Antibody Fv designs against an MIP18 family-like domain-containing protein from the TACK group

Target sequence: MVDKEQVMSELAKVVDPEIGIPITEMNLVDEIDINKNSEVTVKYHLTMPFCPPVFALAIGQDIRRRVSSLEGVTKVTAILSNHQMADEINKRINSS

Starting heavy and light chains, each numbered sequentially: VH: DVQLQESGPGLVKPSQSLSLTCSVTGYSITSNQALNWIRQFPGNKLEWMGYILANGNLYYNPSLKNRVSITRDTSKNQFFLKLNSVTAEDTARYYCTRQTGHVPYWGQGTLVTVSA VL: DIVMTQSQKFMSTSVGDRVSITCKASQNVGNYLAWYQQKPGQSPKLLIYSASTRNTGVPDRFTGSGSGTDFTLTINNMKSEDLADYFCQQSALDSWTFGAGTKLELK

Predicted complex (target, then binder):
């Protein structure tokens, strides 16, 4: 079963494309939830709620891609909070 | 002073590939930004073609159906557009742009004509 | 794909007039809406970003308003130098789209 340390290790490879620093070093990861079915939910935010959506999307997609590569993970949901377009971005990130 | 300059062949035959270069001066293309290609057709319609981010992530306009590719050479501070299988409908002025935050900087554009 | 509709292709106006150019998005784009001005032979010039924020150097007679799906660019006290094409553009997601443009012409 995947654990939070394995997920956090993958998240340390996710770089904010606007800032150039790993999102874990920027304290942008708010929550990692792993249920009994090995479904992973990662909640994150950005430094500003008005950041261009292109960068918010890129981070969420990279989270899903990298965490999905972990053996045993069945589903990854990335949830952006405190962004003007959070609902639409979350729908786009998690629709495939 | 930041400048973007498009270059490449002005004439391309149908079914061939269109290849353009954007040369950037005064700013590093590895800095945190989105680097875009946008084209403007006869009749002035604008179409965003795609962008590449500082981390190398790529996003393309779905209407171009994988005909488009964007690459870069960070050692030369250049990024590139390739558009495959061109037709006369791809005749346009092609711009490269750089976006930091909410404000884009536009090149002057280069006209590409697709004609036999 | 988010369709941006500028319903008027041409608008006739006079110097000194108040002119309003509209743009409608096919779905919610929040305030991620930009307005560009383009004169013949020139690259598009950013006027307004984030729906209502004027870019540096843009005269205060240009104002942007709206959010969500309905947006307006207003030119107060129209000047001859404002005769141009005007485009809206959304950047709400990872696929950017432009309106077809509105050309301002003298009466």
């Amino acid at each position: 079963m995947v654990d939070k340390e394995q997920v956090m290790s993958e998240l340390a490879k996710v770089v904010d494309p606007e800032i150039g620093i790993p999102i874990t070093e920027m304290n942008l990861v708010d929550e990692i939830d792993i249920n009994k079915n090995s479904e992973v939910t990662v909640k994150y935010h950005l430094t500003m709620p008005f950041c261009p959506p292109v960068f918010a999307l890129a981070i969420g997609q990279d989270i899903r891609r990298r965490v999905s590569s972990l053996e045993g993970v069945t589903k990854v949901t990335a949830i952006l909070s405190n962004h003007q377009m959070a609902d639409e971005i979350n729908k786009r990130i998690n629709s495939s | 002073d930041v400048q973007l300059q498009e270059s490449g062949p002005g004439l391309v035959k149908p079914s061939q590939s269109l290849s353009l270069t954007c040369s950037v001066t005064g700013y590093s293309i590895t800095s945190n930004q989105a680097l875009n290609w946008i084209r403007q057709f006869p009749g002035n319609k604008l179409e965003w073609m795609g962008y590449i981010l500082a981390n190398g992530n790529l996003y393309y306009n779905p209407s171009l159906k994988n005909r488009v590719s964007i690459t870069r050479d960070t050692s030369k501070n250049q990024f590139f557009l390739k558009l495959n299988s061109v037709t006369a409908e791809d005749t346009a002025r092609y711009y490269c742009t750089r976006q930091t935050g909410h404000v884009p900087y536009w090149g002057q554009g280069t006209l590409v004509t697709v004609s036999a | 794909d988010i369709v941006m509709t500028q319903s008027q292709k041409f608008m006739s106006t006079s110097v000194g007039d108040r002119v309003s150019i509209t743009c409608k998005a096919s779905q919610n784009v929040g305030n991620y809406l930009a307005w560009y001005q383009q004169k013949p032979g020139q690259s598009p010039k950013l006027l307004i970003y984030s729906a209502s924020t004027r870019n540096t150097g843009v005269p205060d007679r240009f104002t942007g308003s709206g959010s969500g799906t309905d947006f307006t660019l207003t030119i107060n006290n129209m000047k001859s130098e404002d005769l141009a094409d005007y485009f809206c553009q959304q950047s709400a997601l990872d696929s950017w789209t432009f309106g077809a443009g509105t050309k301002l012409e003298l009466k």

All structures and binding effects described here are computed predictions, and none has been measured.

1. The first design makes two edits to the starting template, heavy Y59→S and light Y32→G. Heavy Y59 has no steady target contact, while light Y32 lies against target P53, H83, Q84 and M85 and hydrogen-bonds to H83 and the backbone of F50 and C51. Computed binding goes down, and the template is kept. The complex cannot be modelled reliably. Removing such a well-connected ring is the likelier cause, though the edits are not tested separately.

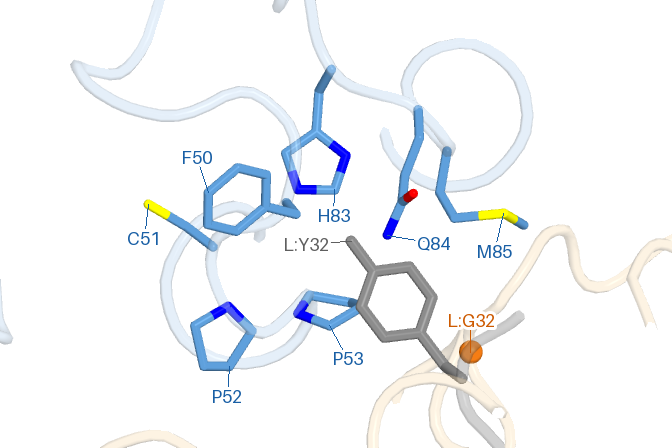
Light Y32→G is shown with the old side chain in gray, the new residue in orange, and target residues including F50, P53, H83 and M85 in blue. Each close-up shows one of several predicted models, with close polar atoms joined by dashes; the text follows the consensus of the predictions, so the two can differ.

2. Heavy N32→D is paired with heavy L53→F. N32, in CDR-H1, touches target P17, E18 and I19 and hydrogen-bonds to the E18 backbone; L53, in CDR-H2, touches target P17 and F55. Predicted affinity is about the same, so the template stays. The phenylalanine additionally reaches target V54 and A58, but the aspartate only grazes P17, perhaps repelled by acidic E18, and light L93 leaves target L57. Gains and losses may cancel.

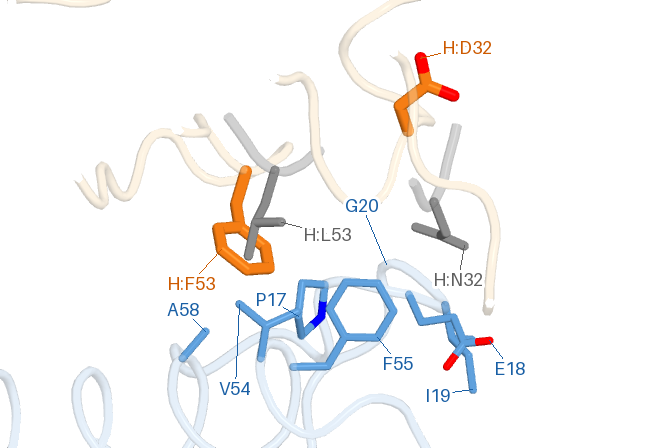
Heavy L53→F and N32→D are shown near target P17, E18, V54, F55 and A58.

3. Heavy G101→S alters a CDR-H3 residue that only brushes target E18 and P52, and light Y32→F removes the hydroxyl from the CDR-L1 ring beside target P53 and H83. Computed binding holds level, and neither edit is kept. The serine hydrogen-bonds to target E18. The phenylalanine rests against target F50, P53, H83, Q84 and M85 without the tyrosine's hydrogen bonds, and heavy H102 loses its hold on target F50 and P52. The ring may matter more than the hydroxyl, although the serine could be masking a cost.

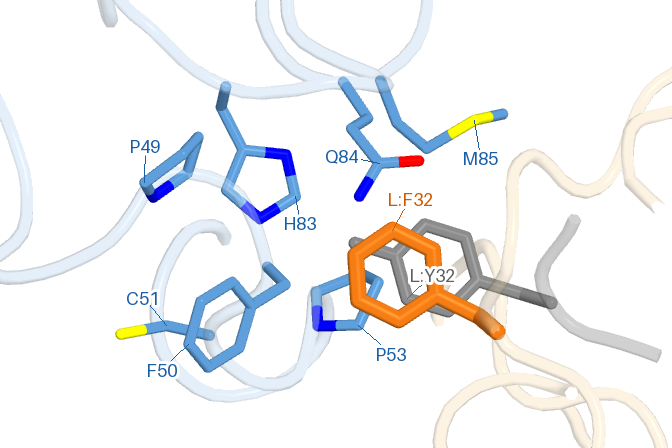
Light Y32→F is shown among target F50, C51, P53, H83, Q84 and M85.

4. This design combines heavy G101→L with light L93→I. The glycine sits at the fringe of target E18 and P52, and the CDR-L3 leucine contacts target L57 and E88. The pair is expected to reduce affinity and is dropped. No dependable binding geometry emerges. Leucine may be too large for the glycine's space, or isoleucine's branch near the backbone may fit poorly in CDR-L3.

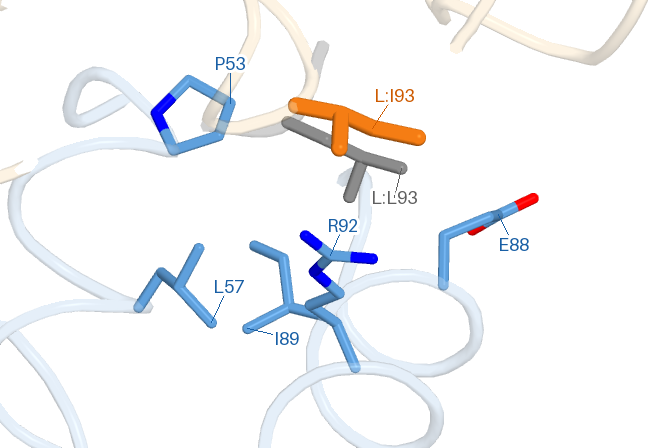
Light L93→I is shown with target P53, L57, E88, I89 and R92.

5. Light S91→H enlarges a CDR-L3 residue that makes only marginal contact with target P53. Computed binding shows no real change, and the template stands. Histidine is just as marginal to P53, so its extra size seems to add little. Nearby, light Y32 gains a hydrogen bond to target Q84 while the backbone of light N31 loses one.

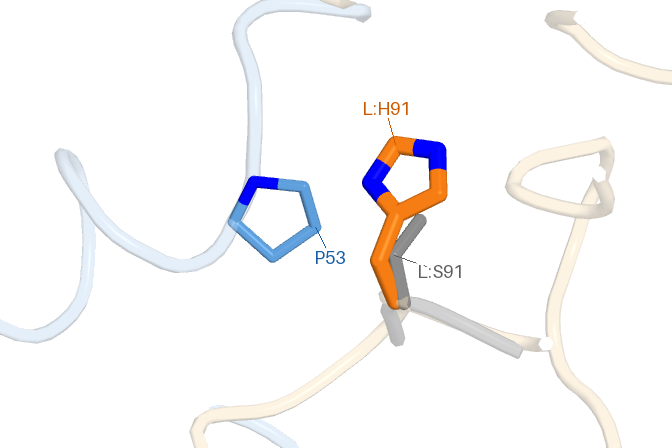
Light S91→H is shown beside target P53.

6. Heavy A34→L and heavy L53→Y enlarge two residues that touch target F55, with L53 also touching P17. Expected affinity is essentially unchanged, and the edits are set aside. The leucine adds target V54, the tyrosine adds A58, and hydrogen bonds form from heavy N55 to target D62 and heavy N57 to target R65. However, heavy H102 loses its bond to target F50, light L93 leaves target L57, and a bond to target Q84 passes from light N31 to light Y32. The added bulk seems to redistribute contacts without net benefit.

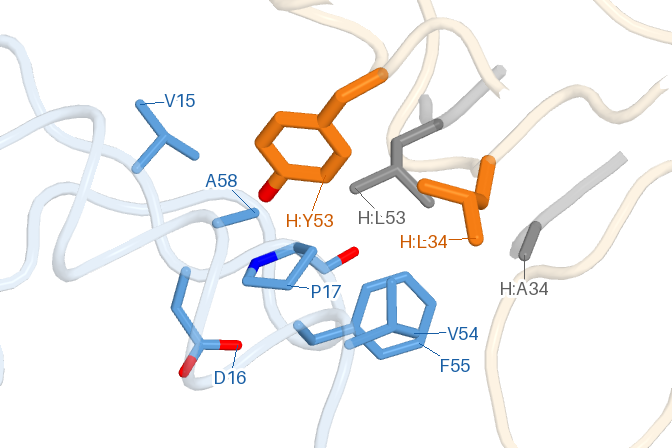
Heavy L53→Y and A34→L are shown near target P17, V54, F55 and A58.

7. Heavy H102→L comes with light N31→Q. H102 hydrogen-bonds to the target F50 backbone and lies against P52, while N31 bonds to target Q84 through both backbone and side chain. Computed binding stays about where it was, as does the template. The leucine has no steady contact, and the glutamine only skims Q84. The contacts do not explain why these losses cost so little.

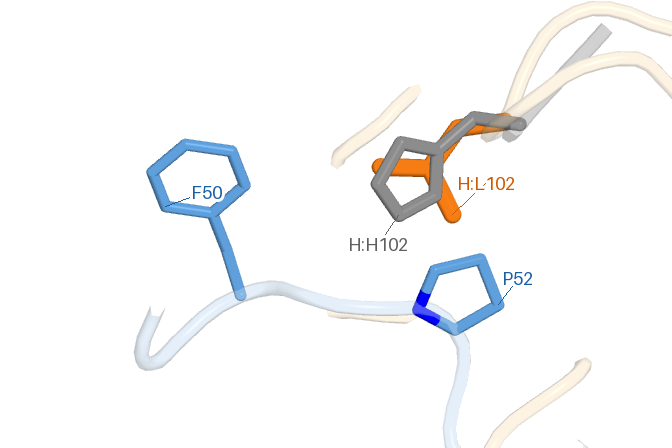
Heavy H102→L is shown next to target F50 and P52.

8. Heavy N32→F and heavy L53→W put aromatic rings at two positions flanking target P17. In the template, N32 also meets target E18 and I19, and L53 meets F55. Computed binding goes down, so both edits are discarded. The placement of the Fv becomes uncertain. Two large rings may crowd the target loop around P17, but either edit alone could be responsible.

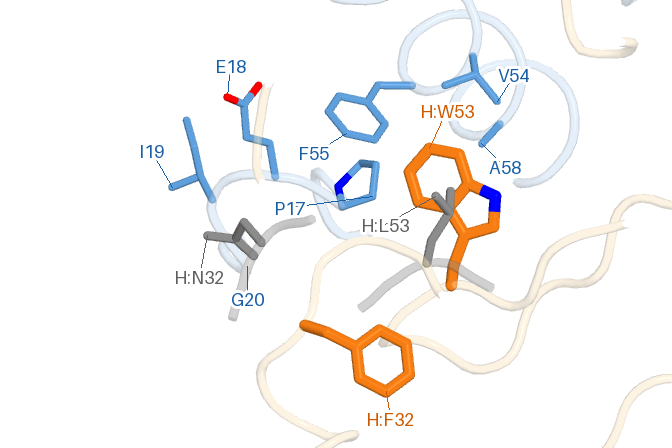
Heavy L53→W and N32→F are shown with target P17, E18, I19, V54 and F55.

9. Light N28→L replaces a CDR-L1 residue in faint contact with target M85, and light L93→Y replaces the leucine against target L57 and E88. Together they are expected to reduce affinity, and the template is retained. There is no trustworthy model of the contacts. Both designs that replace L93 fare poorly, which hints that leucine's shape suits this site, though each carries a second edit.

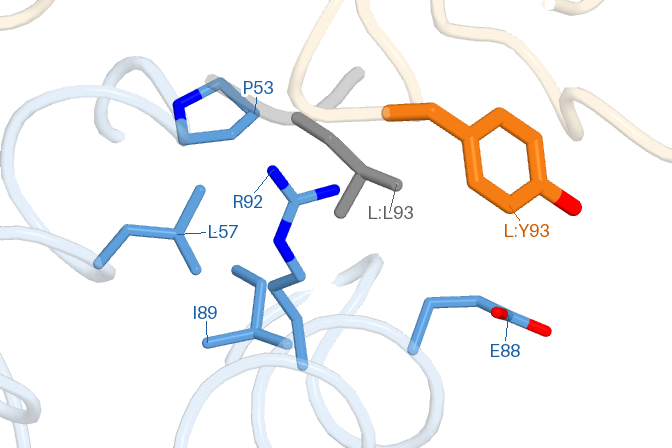
Light L93→Y, overlaid on the template's pose, is shown near target L57, E88, I89 and R92.

10. Heavy N57→F changes a CDR-H2 residue that just reaches target A58. This edit is expected to enhance affinity, and the design becomes the template. The ring settles against target A58 and D62, and heavy L53 gains contact with target V54. Phenylalanine probably covers a stretch of helix surface that the shorter, polar asparagine leaves exposed.

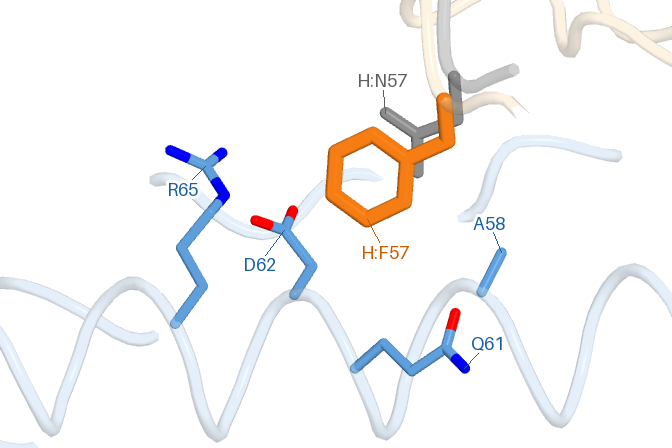
Heavy N57→F is shown alongside target A58, Q61, D62 and R65.

11. Heavy N55→V puts a nonpolar side chain at a CDR-H2 position touching target P17. Computed binding is much the same, and the template keeps N55. Valine maintains the P17 contact, while light Y32 loses its nonpolar contact with target F50. A proline ring offers no hydrogen-bonding partner, so either small side chain may serve equally well.

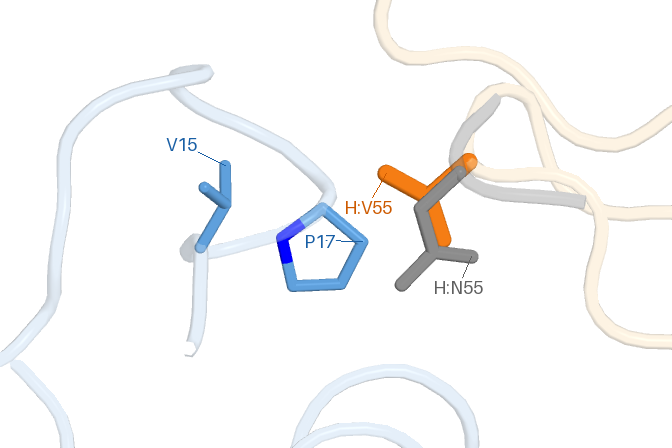
Heavy N55→V is shown beside target V15 and P17.

12. Light S91→Y places a large ring at the CDR-L3 position on the edge of target P53. Predicted affinity hardly moves, and the edit is not adopted. Tyrosine still only brushes P53. Light W96 gains contact with target V54, but heavy F57 leaves target D62 and light N28 loses a hydrogen bond to target E88. As with histidine, this position seems poorly placed to reach the target.

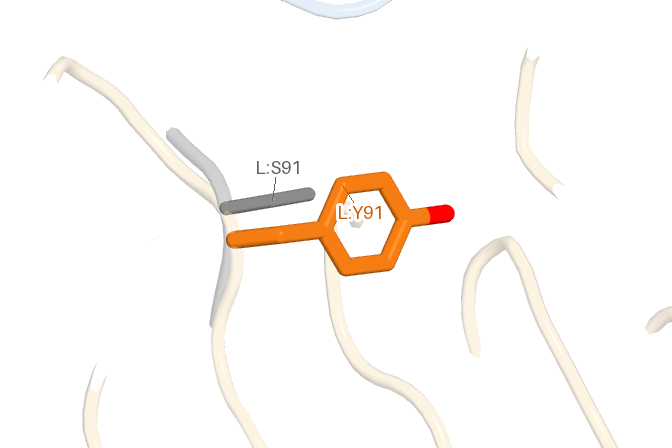
Light S91→Y is shown with no target residue close enough to be drawn.

13. Light N31→T alters the CDR-L1 residue whose backbone and side chain both hydrogen-bond to target Q84. Computed binding goes up, and T31 joins heavy F57 in the template. Threonine keeps both bonds and also fits snugly against Q84, while heavy Y59 gains contact with target A58. The likely advantage is a compact side chain offering both a hydroxyl and a methyl group; the longer glutamine of design 7 makes little contact here.

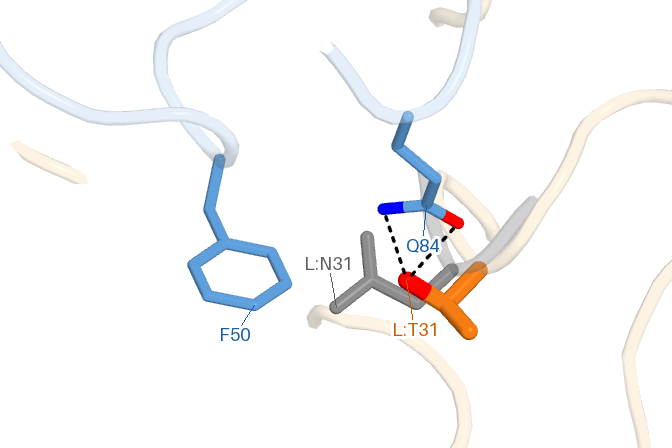
Light N31→T is shown with target F50 and Q84.

14. Light Y32→K replaces the ring that touches target F50, P53, H83, Q84 and M85 and hydrogen-bonds to H83 and the F50 and C51 backbone. This single edit is expected to reduce affinity sharply and is rejected. The Fv has no reliable predicted position. A flexible, charged lysine probably cannot fill this largely nonpolar site as a flat ring does, which also fits the results with glycine and phenylalanine.

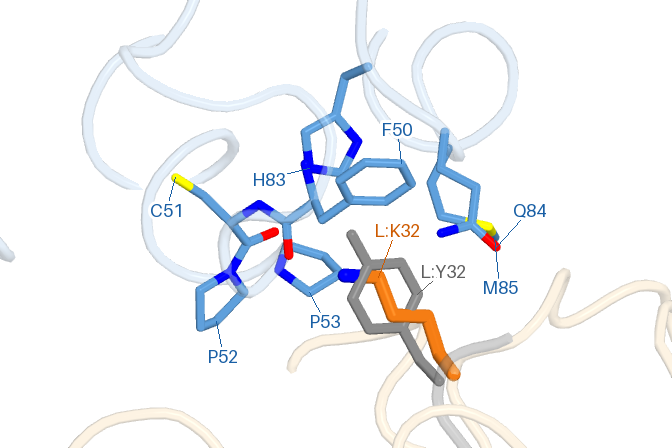
Light Y32→K, overlaid on the template's pose, is shown among target F50, C51, P53, H83, Q84 and M85.

15. Heavy L53→I reshapes the side chain that now contacts target P17, V54 and F55. Computed binding remains level, so the template keeps leucine. Isoleucine holds P17 and F55 but gives up V54, and light Y32 gains contact with target C51. Taken with the phenylalanine and tyrosine designs, this suggests that the site tolerates several hydrophobic shapes, with tryptophan in doubt.

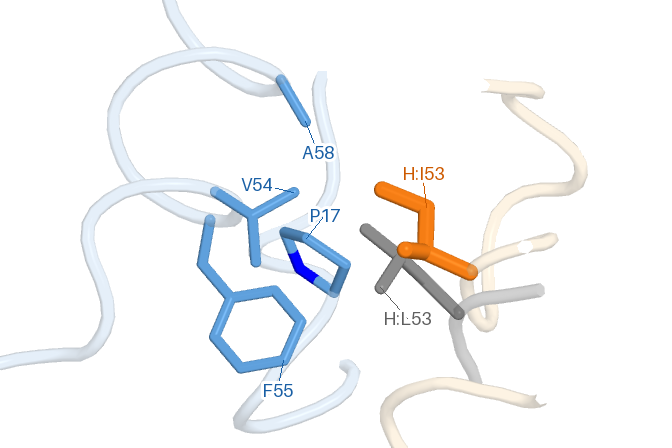
Heavy L53→I is shown near target P17, V54, F55 and A58.

16. Heavy N32→G and heavy Y59→G remove two side chains. In the current template N32 has no steady contact, whereas Y59 touches target V54 and A58 and hydrogen-bonds to Q61 and the A58 backbone. The pair is expected to enhance affinity, and both edits enter the template. G32 grazes target P17 and E18, G59 has no lasting contact, and light W96 meets target V54 as heavy L53 leaves it. These contacts do not explain the gain. Glycine may let the loops settle more comfortably, but neither edit can be credited alone.

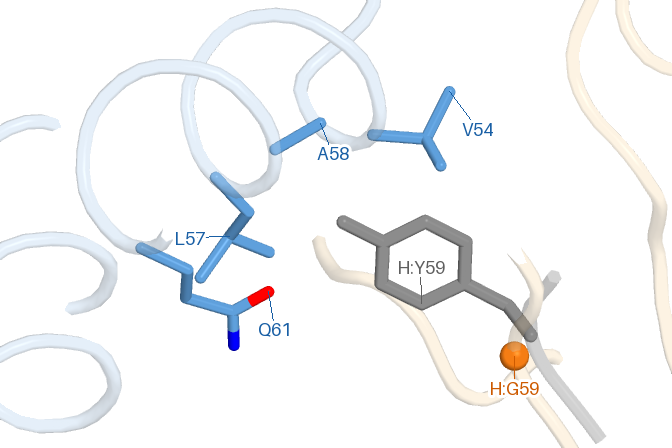
Heavy Y59→G is shown with target V54, L57, A58 and Q61.

17. Heavy Q33→G in CDR-H1 is combined with heavy P104→V in CDR-H3. Q33 lightly touches target F55, and P104 has no steady contact. Computed binding goes up, and both edits are carried forward. G33 forms a backbone-to-backbone hydrogen bond with target P17, and heavy A34 gains contact with target F55, although heavy F57 leaves target A58 and light L93 leaves target L57. A flexible glycine may let CDR-H1 approach more closely. V104 stays clear of the target, but an indirect contribution cannot be excluded.

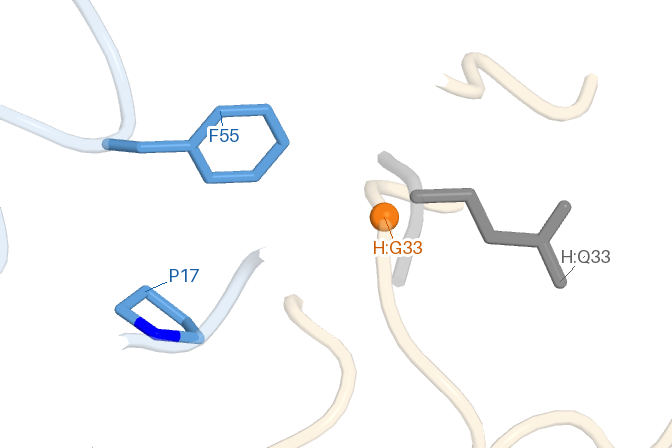
Heavy Q33→G is shown beside target P17 and F55.

Design 17 is the best overall, with a confidently modelled interface and computed binding far above that of the start. It carries heavy N32→G, Q33→G, N57→F, Y59→G and P104→V, together with light N31→T.

Final sequences: VH: DVQLQESGPGLVKPSQSLSLTCSVTGYSITSGGALNWIRQFPGNKLEWMGYILANGFLGYNPSLKNRVSITRDTSKNQFFLKLNSVTAEDTARYYCTRQTGHVVYWGQGTLVTVSA VL: DIVMTQSQKFMSTSVGDRVSITCKASQNVGTYLAWYQQKPGQSPKLLIYSASTRNTGVPDRFTGSGSGTDFTLTINNMKSEDLADYFCQQSALDSWTFGAGTKLELK

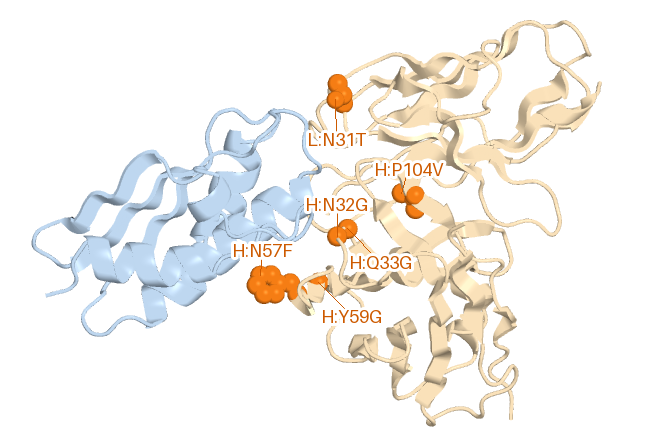
The final complex is shown with the target in pale blue, the binder in pale orange, and side chains that differ from the start as orange spheres.

On the light chain, the predictions favor an aromatic ring at position 32, filling the site formed by target F50, P53, H83, Q84 and M85. Beside it, position 31 suits a compact threonine that both hydrogen-bonds to and rests against target Q84. Light L93 covers target E88 and I89, light N28 bonds to target E88, and light W96 meets target V54. Acidic light D94 forms a salt bridge with target R92, although it is never varied.

On the heavy chain, they favor phenylalanine at 57 against the target helix near D62, a hydrophobic residue at 53 across target P17 and F55, and a small residue at 55 beside P17. Glycines at 32, 33 and 59 appear in the paired edits that raise computed binding, with the backbone of 33 bonding to target P17. Heavy A34, Y51 and H102 complete the interface at target F55, V54 and the F50 to P52 loop, respectively.

The predictions argue most strongly against losing the ring at light 32, particularly to lysine. With less certainty, they discourage large rings at heavy 32 and 53 together, leucine at heavy 101, and replacing light L93. Extra bulk at light 91 brings no predicted benefit.